Engineer: The target is a PAS domain-containing protein from Bacteroidota, possibly just one domain of it.

Target sequence: MPDLNLYNESLKNADLKDKSIIMPLMSWDIYSNYYQDLKAQNADFSQLTDLKIGYNWDLKIDLLEELQNNDTILVTNVDLKIEFASQGILEMTGYLPEEVIGKSPKMFQGEKTSEEKRQQIKEAILAQKPFEATVVNYRKSGETYDCHIRSFPVFNKKGQLSHFIALEKAA

Starting antibody Fv: VH: QVQLVQSGAEVKKPGASVKVSCKASGYTDLLVYYNWVRQAPGQGLEWMGEIFFLTGSTYYDEKFQGRVTMTRDTSISTAYMELSRLRSDDTAVYYCAREEDFFENGLAYWGQGTTVTVSS VL: DIQMTQSPSFLSASVGDRVTITCRASQSVGSALAWYQQKPEKAPKRLIYKASTLSSGVPSRFSGSGSGTEFTLTISSLQPEDFATYYCQQDGDLPFTFGQGTKLEIK

The predicted pose of the binder on its target:
Amino acid sequence: MPDLNLYNESLKNADLKDKSIIMPLMSWDIYSNYYQDLKAQNADFSQLTDLKIGYNWDLKIDLLEELQNNDTILVTNVDLKIEFASQGILEMTGYLPEEVIGKSPKMFQGEKTSEEKRQQIKEAILAQKPFEATVVNYRKSGETYDCHIRSFPVFNKKGQLSHFIALEKAA
Amino acid sequence: QVQLVQSGAEVKKPGASVKVSCKASGYTDLLVYYNWVRQAPGQGLEWMGEIFFLTGSTYYDEKFQGRVTMTRDTSISTAYMELSRLRSDDTAVYYCAREEDFFENGLAYWGQGTTVTVSS
Amino acid sequence: DIQMTQSPSFLSASVGDRVTITCRASQSVGSALAWYQQKPEKAPKRLIYKASTLSSGVPSRFSGSGSGTEFTLTISSLQPEDFATYYCQQDGDLPFTFGQGTKLEIK
């Protein structure tokens, strides 16, 4: 059983705060799925925190808040290879996190991804600047979807480029 | 349009090294991987490794680890592959190839190939 | 390492024939599969990438299909200039790997 304080805080973070309908209609399956979602989020936050500490990131965003507010967080190294993908990537793309580690984000793109958007992204990467765009991405099945991406460079406390973070939502 | 022009044919003795160059002309893009692929006479294509042109980071097939070094010079749009401690079974045509850009899979552009002959 | 096996290794066909070459991966590569054509003493030329996307300038008689572990290159109406060796390559997992090739001869 998880810690009672963690369990109670998890209830506050879920969309179960509407007490008018909660108690008589709640089922075992809903509690089990909710608990598994929180375990995944906590594991993702722990891994992101390990990256932040291990690479000495100068990063001021609230990683837990961003995990809650986005479908997926991706982290690439300076070679633009994926070092971290949050668990939400499975529902968003059909890929497991372990299937994408060490690969290029190009795995999510294809012929319907606009050349103009590709050029904008390349320019932001080379300039080490944030960008925000909605692009056409491809699920593992080959189905297209619109992906809203907020991406930014991450520097270490010595001012050196360390990684890129992408905060992603299916539109 | 990108063209890849490789250095000329080489004849080497066993134990020597060879360094093949691959110069890109036309549009220059730093966010690409260059690949090196070789082909022994009458044989198929064999992938050797890749280099990210922006950072110079490499990945080598295990078969060549310890003998191959891939480098690049961004100021002259040139990638290099050096293979050391050559053996007779390193006789092959060596190709450089690169992707179209960061977002497109596969090797869109290929050099003309460089024949390396290793004989005593 | 992911092994790529092509079949057939050798194929003889007449102009106008429909030709099919298959490529099998030892484990799933999703859609990360390219097809190359190589003529004697020439560099390879990319025909298909991402399993089914036709490269610019490649005639529409070429098509690719498949996903996961099994892939097919089809030439719908063989032309004399299609005499070549054909290779598949997976580019999903490092190290990338090629199939052994299919030599196509025109009768």

Where does the antibody sit?

Analyst: Numbering sequentially along each chain, it covers the target's V78 to K81, the stretch from K103 to E111, and a helix bearing R118, I121, K122, I125 and L126. All structures and binding effects here are computed estimates that experiments would have to confirm.

Engineer: VH T55 rests against target V78 and hydrogen-bonds to D79. Hypothetically, would T55R make this antibody worse at binding or better?

Analyst: Neither, by prediction, so the start remains the working design. Arginine keeps the V78 contact and loses the hydrogen bond. That bond may be dispensable because VH Y33 and S57 also hold target D79.

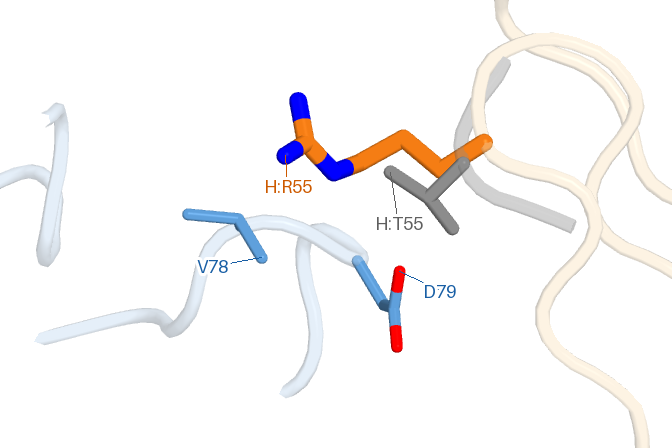
VH T55R beside target V78 and D79, with the old side chain gray, the new one orange and target residues blue. Each close-up shows one of several predicted models, with close polar atoms joined by dashes; the text goes by what most predictions agree on, which may be fewer bonds.

Engineer: VL G30, in CDR-L1, has no steady contact with the target. Is G30L harmful or helpful?

Analyst: Helpful, the predictions suggest, and it enters the working design. Leucine lies against target Y95 and E99, probably burying surface that glycine, with no side chain, leaves exposed.

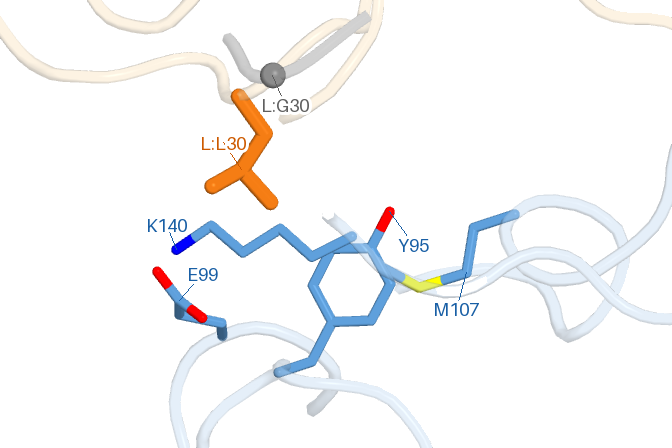
VL G30L with target Y95, E99, M107 and K140.

Engineer: VH E100, in CDR-H3, also lacks a steady target contact. Tighter or looser binding after E100K?

Analyst: Tighter, as modelled, so it is carried forward. The lysine has no steady partner in this design either, and VH D101 loses its packing and salt bridge with target K122. The contacts don't explain the gain, though reduced repulsion within this acidic loop is one possibility.

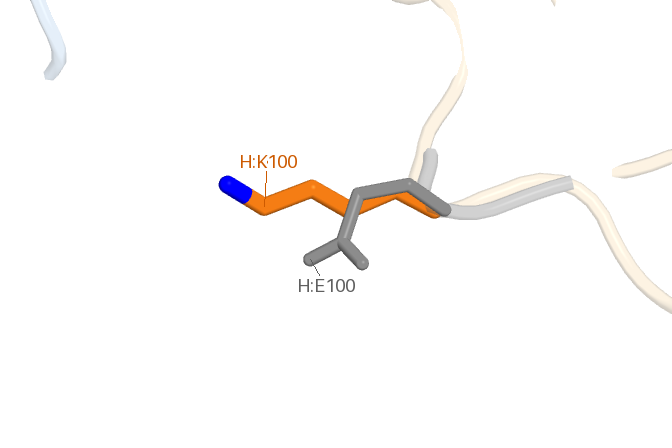
VH E100K, with no target residue near enough to draw.

Engineer: VL G92, in CDR-L3, only grazes target K103. Does G92Q disrupt association with the target?

Analyst: Yes, association is predicted to suffer, so glycine stays. Glutamine lies against K103 and hydrogen-bonds to it through its own backbone, while VH L31 picks up target L80. These added contacts don't account for the loss; perhaps the loop accommodates glutamine poorly.

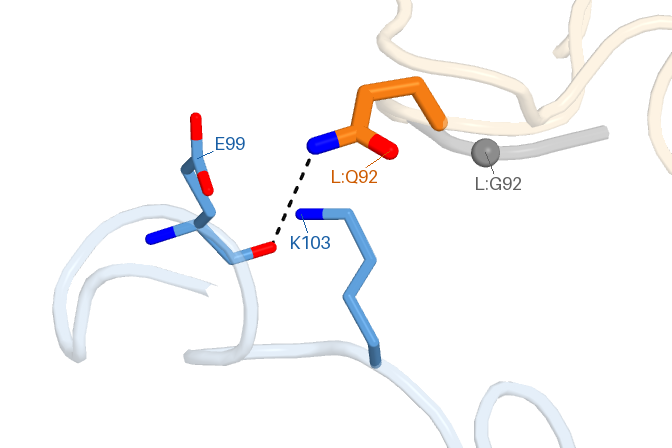
VL G92Q near target E99 and K103.

Engineer: VH F52, in CDR-H2, covers target D79 and L80. How is the thermodynamic favourability of binding affected by F52L?

Analyst: Computed favourability goes down sharply, and phenylalanine is kept. Leucine still meets D79 but no longer L80, and VH T55 loses target V78. The broad aromatic ring probably seats this whole loop against the target in a way the smaller side chain cannot.

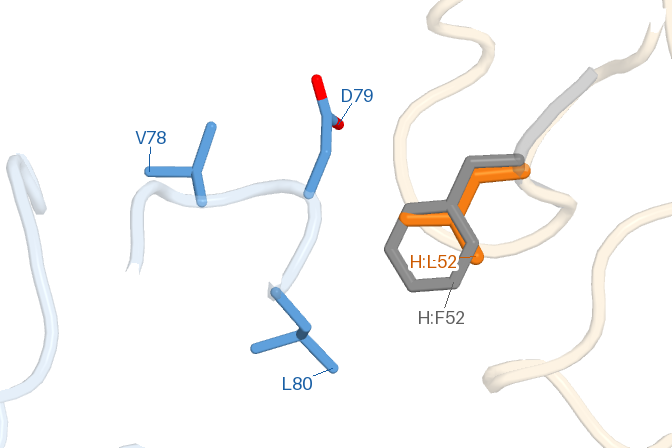
VH F52L with target V78, D79 and L80.

Engineer: VH N105, in CDR-H3, leans on target K106. Would N105L make binding worse or better?

Analyst: Predicted binding is about the same, so asparagine stays. Leucine leans on K106 too, which suggests that this contact doesn't depend on the polar amide.

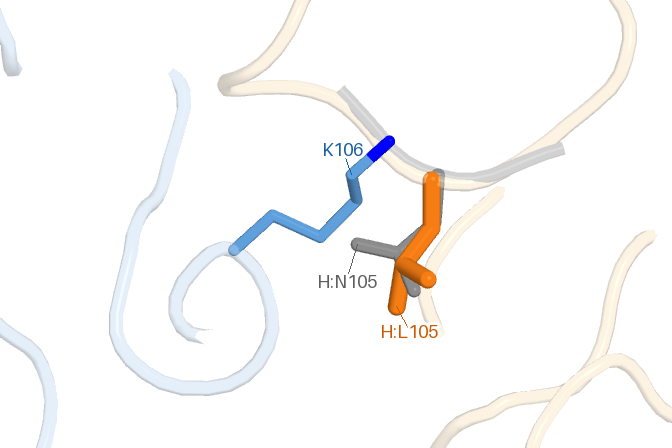
VH N105L beside target K106.

Engineer: VH F102, in the same loop, sits against target L80 and P105. Is F102M harmful or helpful?

Analyst: Apparently helpful in the predictions, and it joins the working design. Methionine keeps L80 and trades P105 for K122 and I125 on the target helix. VH D101 regains its packing and salt bridge with K122, although VH K100 now lies near the similarly charged target R118. A flexible hydrophobic chain may fit between L80 and the helix more easily than a rigid ring.

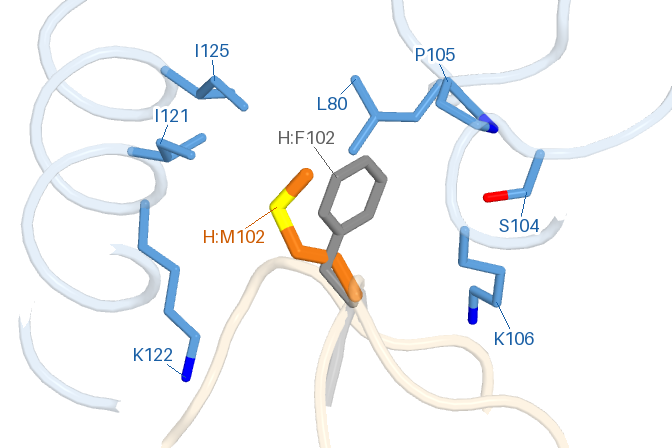
VH F102M among target residues including L80, P105, K122 and I125.

Engineer: VH L31, in CDR-H1, touches target K122, I125 and L126. Tighter or looser binding after L31M?

Analyst: Looser, by prediction, so leucine remains. Methionine keeps those partners and adds target L80, but VH L54 loses target L126. Branched leucine may better support the packing around L126, and the longer reach doesn't seem to compensate.

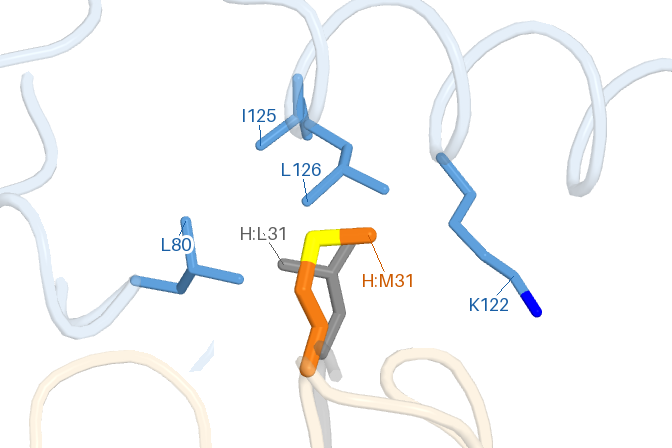
VH L31M with target L80, K122, I125 and L126.

Engineer: Back at VH N105, which rests on target K106, does N105D disrupt association?

Analyst: No, modelled association is essentially unaffected, and the working design stands. Aspartate touches K106 without forming a salt bridge, which may be why the opposite charge brings no benefit.

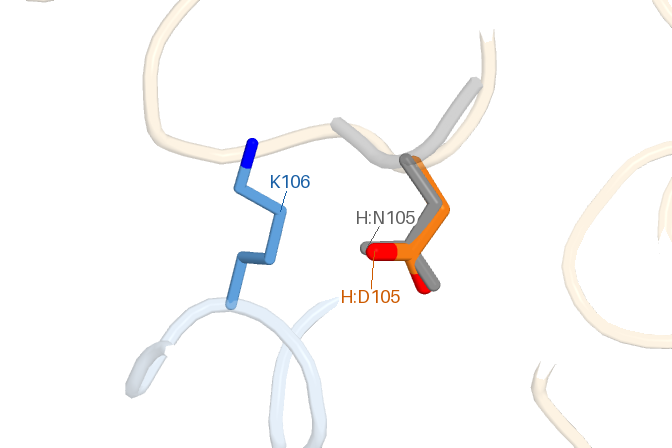
VH N105D beside target K106.

Engineer: With that asparagine still against target K106, how does VH N105P affect the favourability of binding?

Analyst: It is computed to be about unchanged, so proline isn't adopted. The K106 contact persists, and the loop seems to tolerate proline's restricted backbone here.

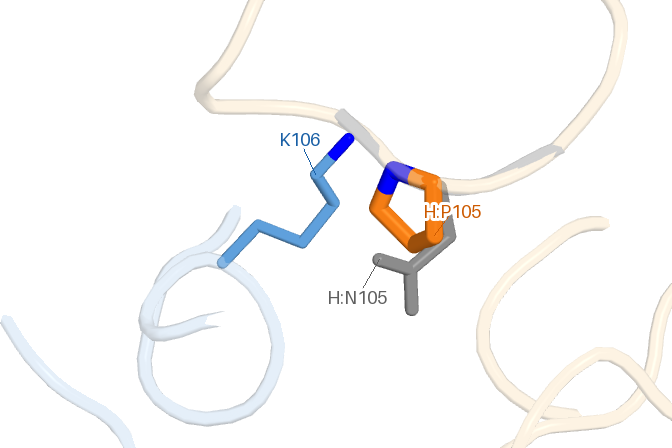
VH N105P beside target K106.

Engineer: VH F103, in CDR-H3, nestles among target Q109, R118, I121 and K122. Hypothetically, would F103Y make binding worse or better?

Analyst: Far worse, by prediction, so phenylalanine stays. Tyrosine keeps Q109 and R118 and hydrogen-bonds to the R118 backbone, but loses I121 and K122. VH D101 also stops packing against K122, and like-charge pairs separate: VH K100 from target R118, and VH D101 from target E115. Accommodating the hydroxyl probably shifts the ring out of its hydrophobic seat.

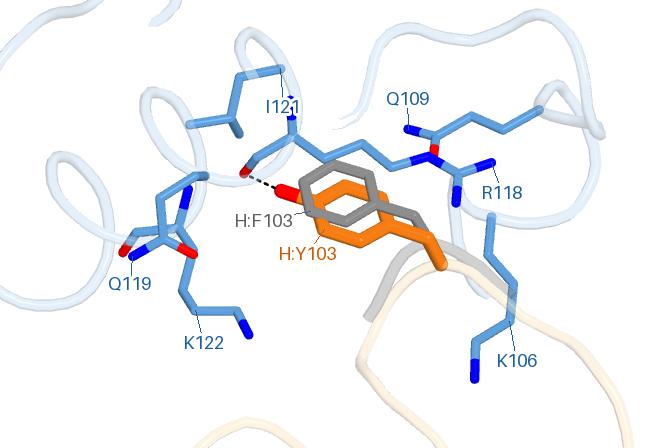
VH F103Y among target residues including Q109, R118, I121 and K122.

Engineer: Starting again from VH F103 against target Q109, R118, I121 and K122, is F103D harmful or helpful?

Analyst: Very harmful, the predictions indicate, and it is set aside. Aspartate touches Q109 and R118 and hydrogen-bonds to Q109, but also loses I121 and K122, with the same changes at VH K100 and D101. In both designs, a new hydrogen bond seems a poor exchange for nonpolar packing.

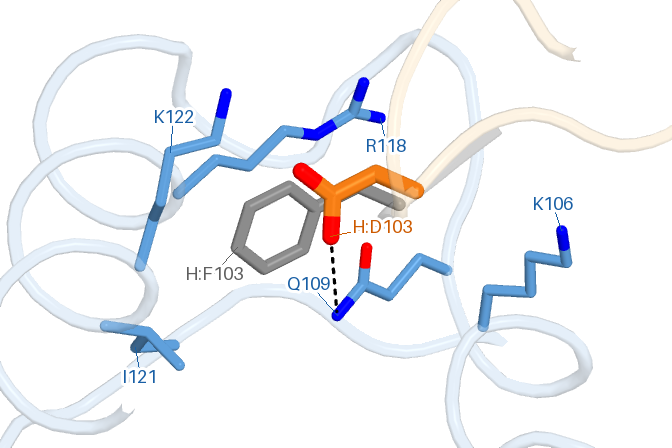
VH F103D with target K106, Q109, R118, I121 and K122.

Engineer: VL L30 in the working design lies against target Y95 and E99. Tighter or looser binding after L30Y?

Analyst: Neither, really, as modelled, so leucine is retained. Tyrosine keeps both partners, reaches target K140 and hydrogen-bonds to E99. Covering the patch may supply most of the benefit, with the new bond merely replacing bonds to water.

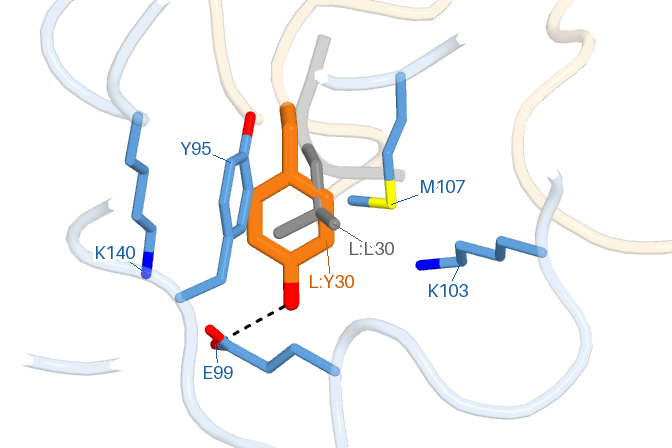
VL L30Y near target residues including Y95, E99 and K140.

Engineer: VH N105 still touches target K106. Now that VH F102M is in place, does N105L disrupt association?

Analyst: No, predicted association is again about the same, and asparagine stays. Leucine keeps the K106 contact, so this position seems tolerant with either residue at VH 102.

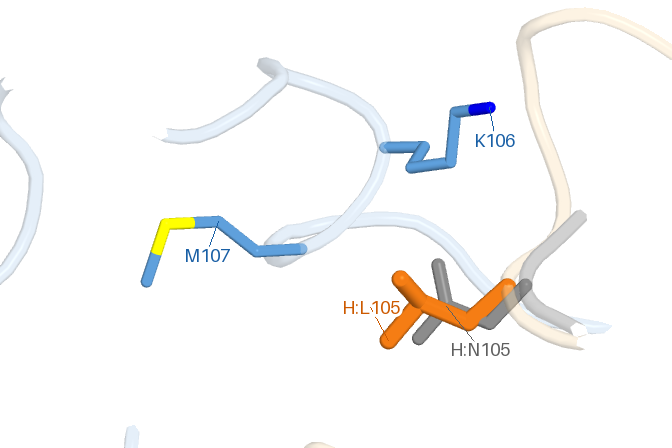
VH N105L with target K106 and M107.

Engineer: VL G92 has just its glancing contact with target K103. How is the thermodynamic favourability of binding affected by G92D?

Analyst: Computed favourability hardly moves, so glycine is kept. Aspartate packs against K103 and forms a salt bridge with it, and the VH E104 backbone gains a hydrogen bond to target K106. The charge pairing may just offset a cost of replacing glycine, which neutral glutamine cannot repay.

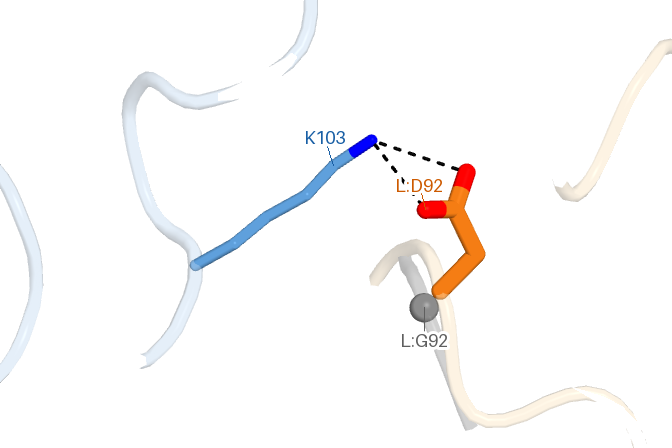
VL G92D beside target K103.

Engineer: Which design ranks highest overall?

Analyst: The one combining VL G30L with VH E100K/F102M. It is predicted to bind far better than the start, and its interface is modelled with confidence.

Its sequence: VH: QVQLVQSGAEVKKPGASVKVSCKASGYTDLLVYYNWVRQAPGQGLEWMGEIFFLTGSTYYDEKFQGRVTMTRDTSISTAYMELSRLRSDDTAVYYCAREKDMFENGLAYWGQGTTVTVSS VL: DIQMTQSPSFLSASVGDRVTITCRASQSVLSALAWYQQKPEKAPKRLIYKASTLSSGVPSRFSGSGSGTEFTLTISSLQPEDFATYYCQQDGDLPFTFGQGTKLEIK

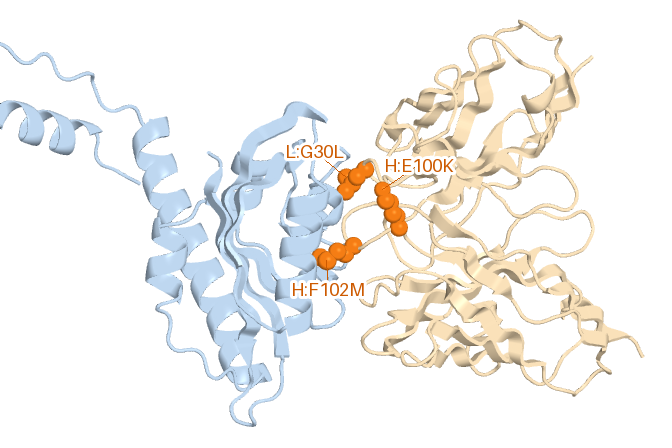
The whole final complex, with the target pale blue, the binder pale orange and side chains that differ from the start as orange spheres.

Engineer: What does this target want from a binder?

Analyst: The predictions favor well-fitted hydrophobic side chains against target L80 and the helix from R118 to L126. That means phenylalanine at VH 52 and 103, where replacements cost most, leucine at VH 31 and flexible methionine at VH 102. At VL 30, either leucine or tyrosine covers target Y95 and E99.

Charged partners surround that core. VH D29 and D101 pair with target K122, VH D101 and E104 with target R118, VH E50 with target K81, VH E99 with target K106, and VL D93 with target K103, though no substitution tests these directly. Lysine is preferred to glutamate at VH 100, and pairs with target E115 in the final design. VH 105 accepts varied chemistry, VH 55 takes threonine or arginine, and VL 92 takes glycine or aspartate.

The predictions argue against leucine at VH 52, polar groups at VH 103, methionine at VH 31 and glutamine at VL 92. Above all, they favor preserving the hydrophobic fit over adding a hydrogen bond at its expense.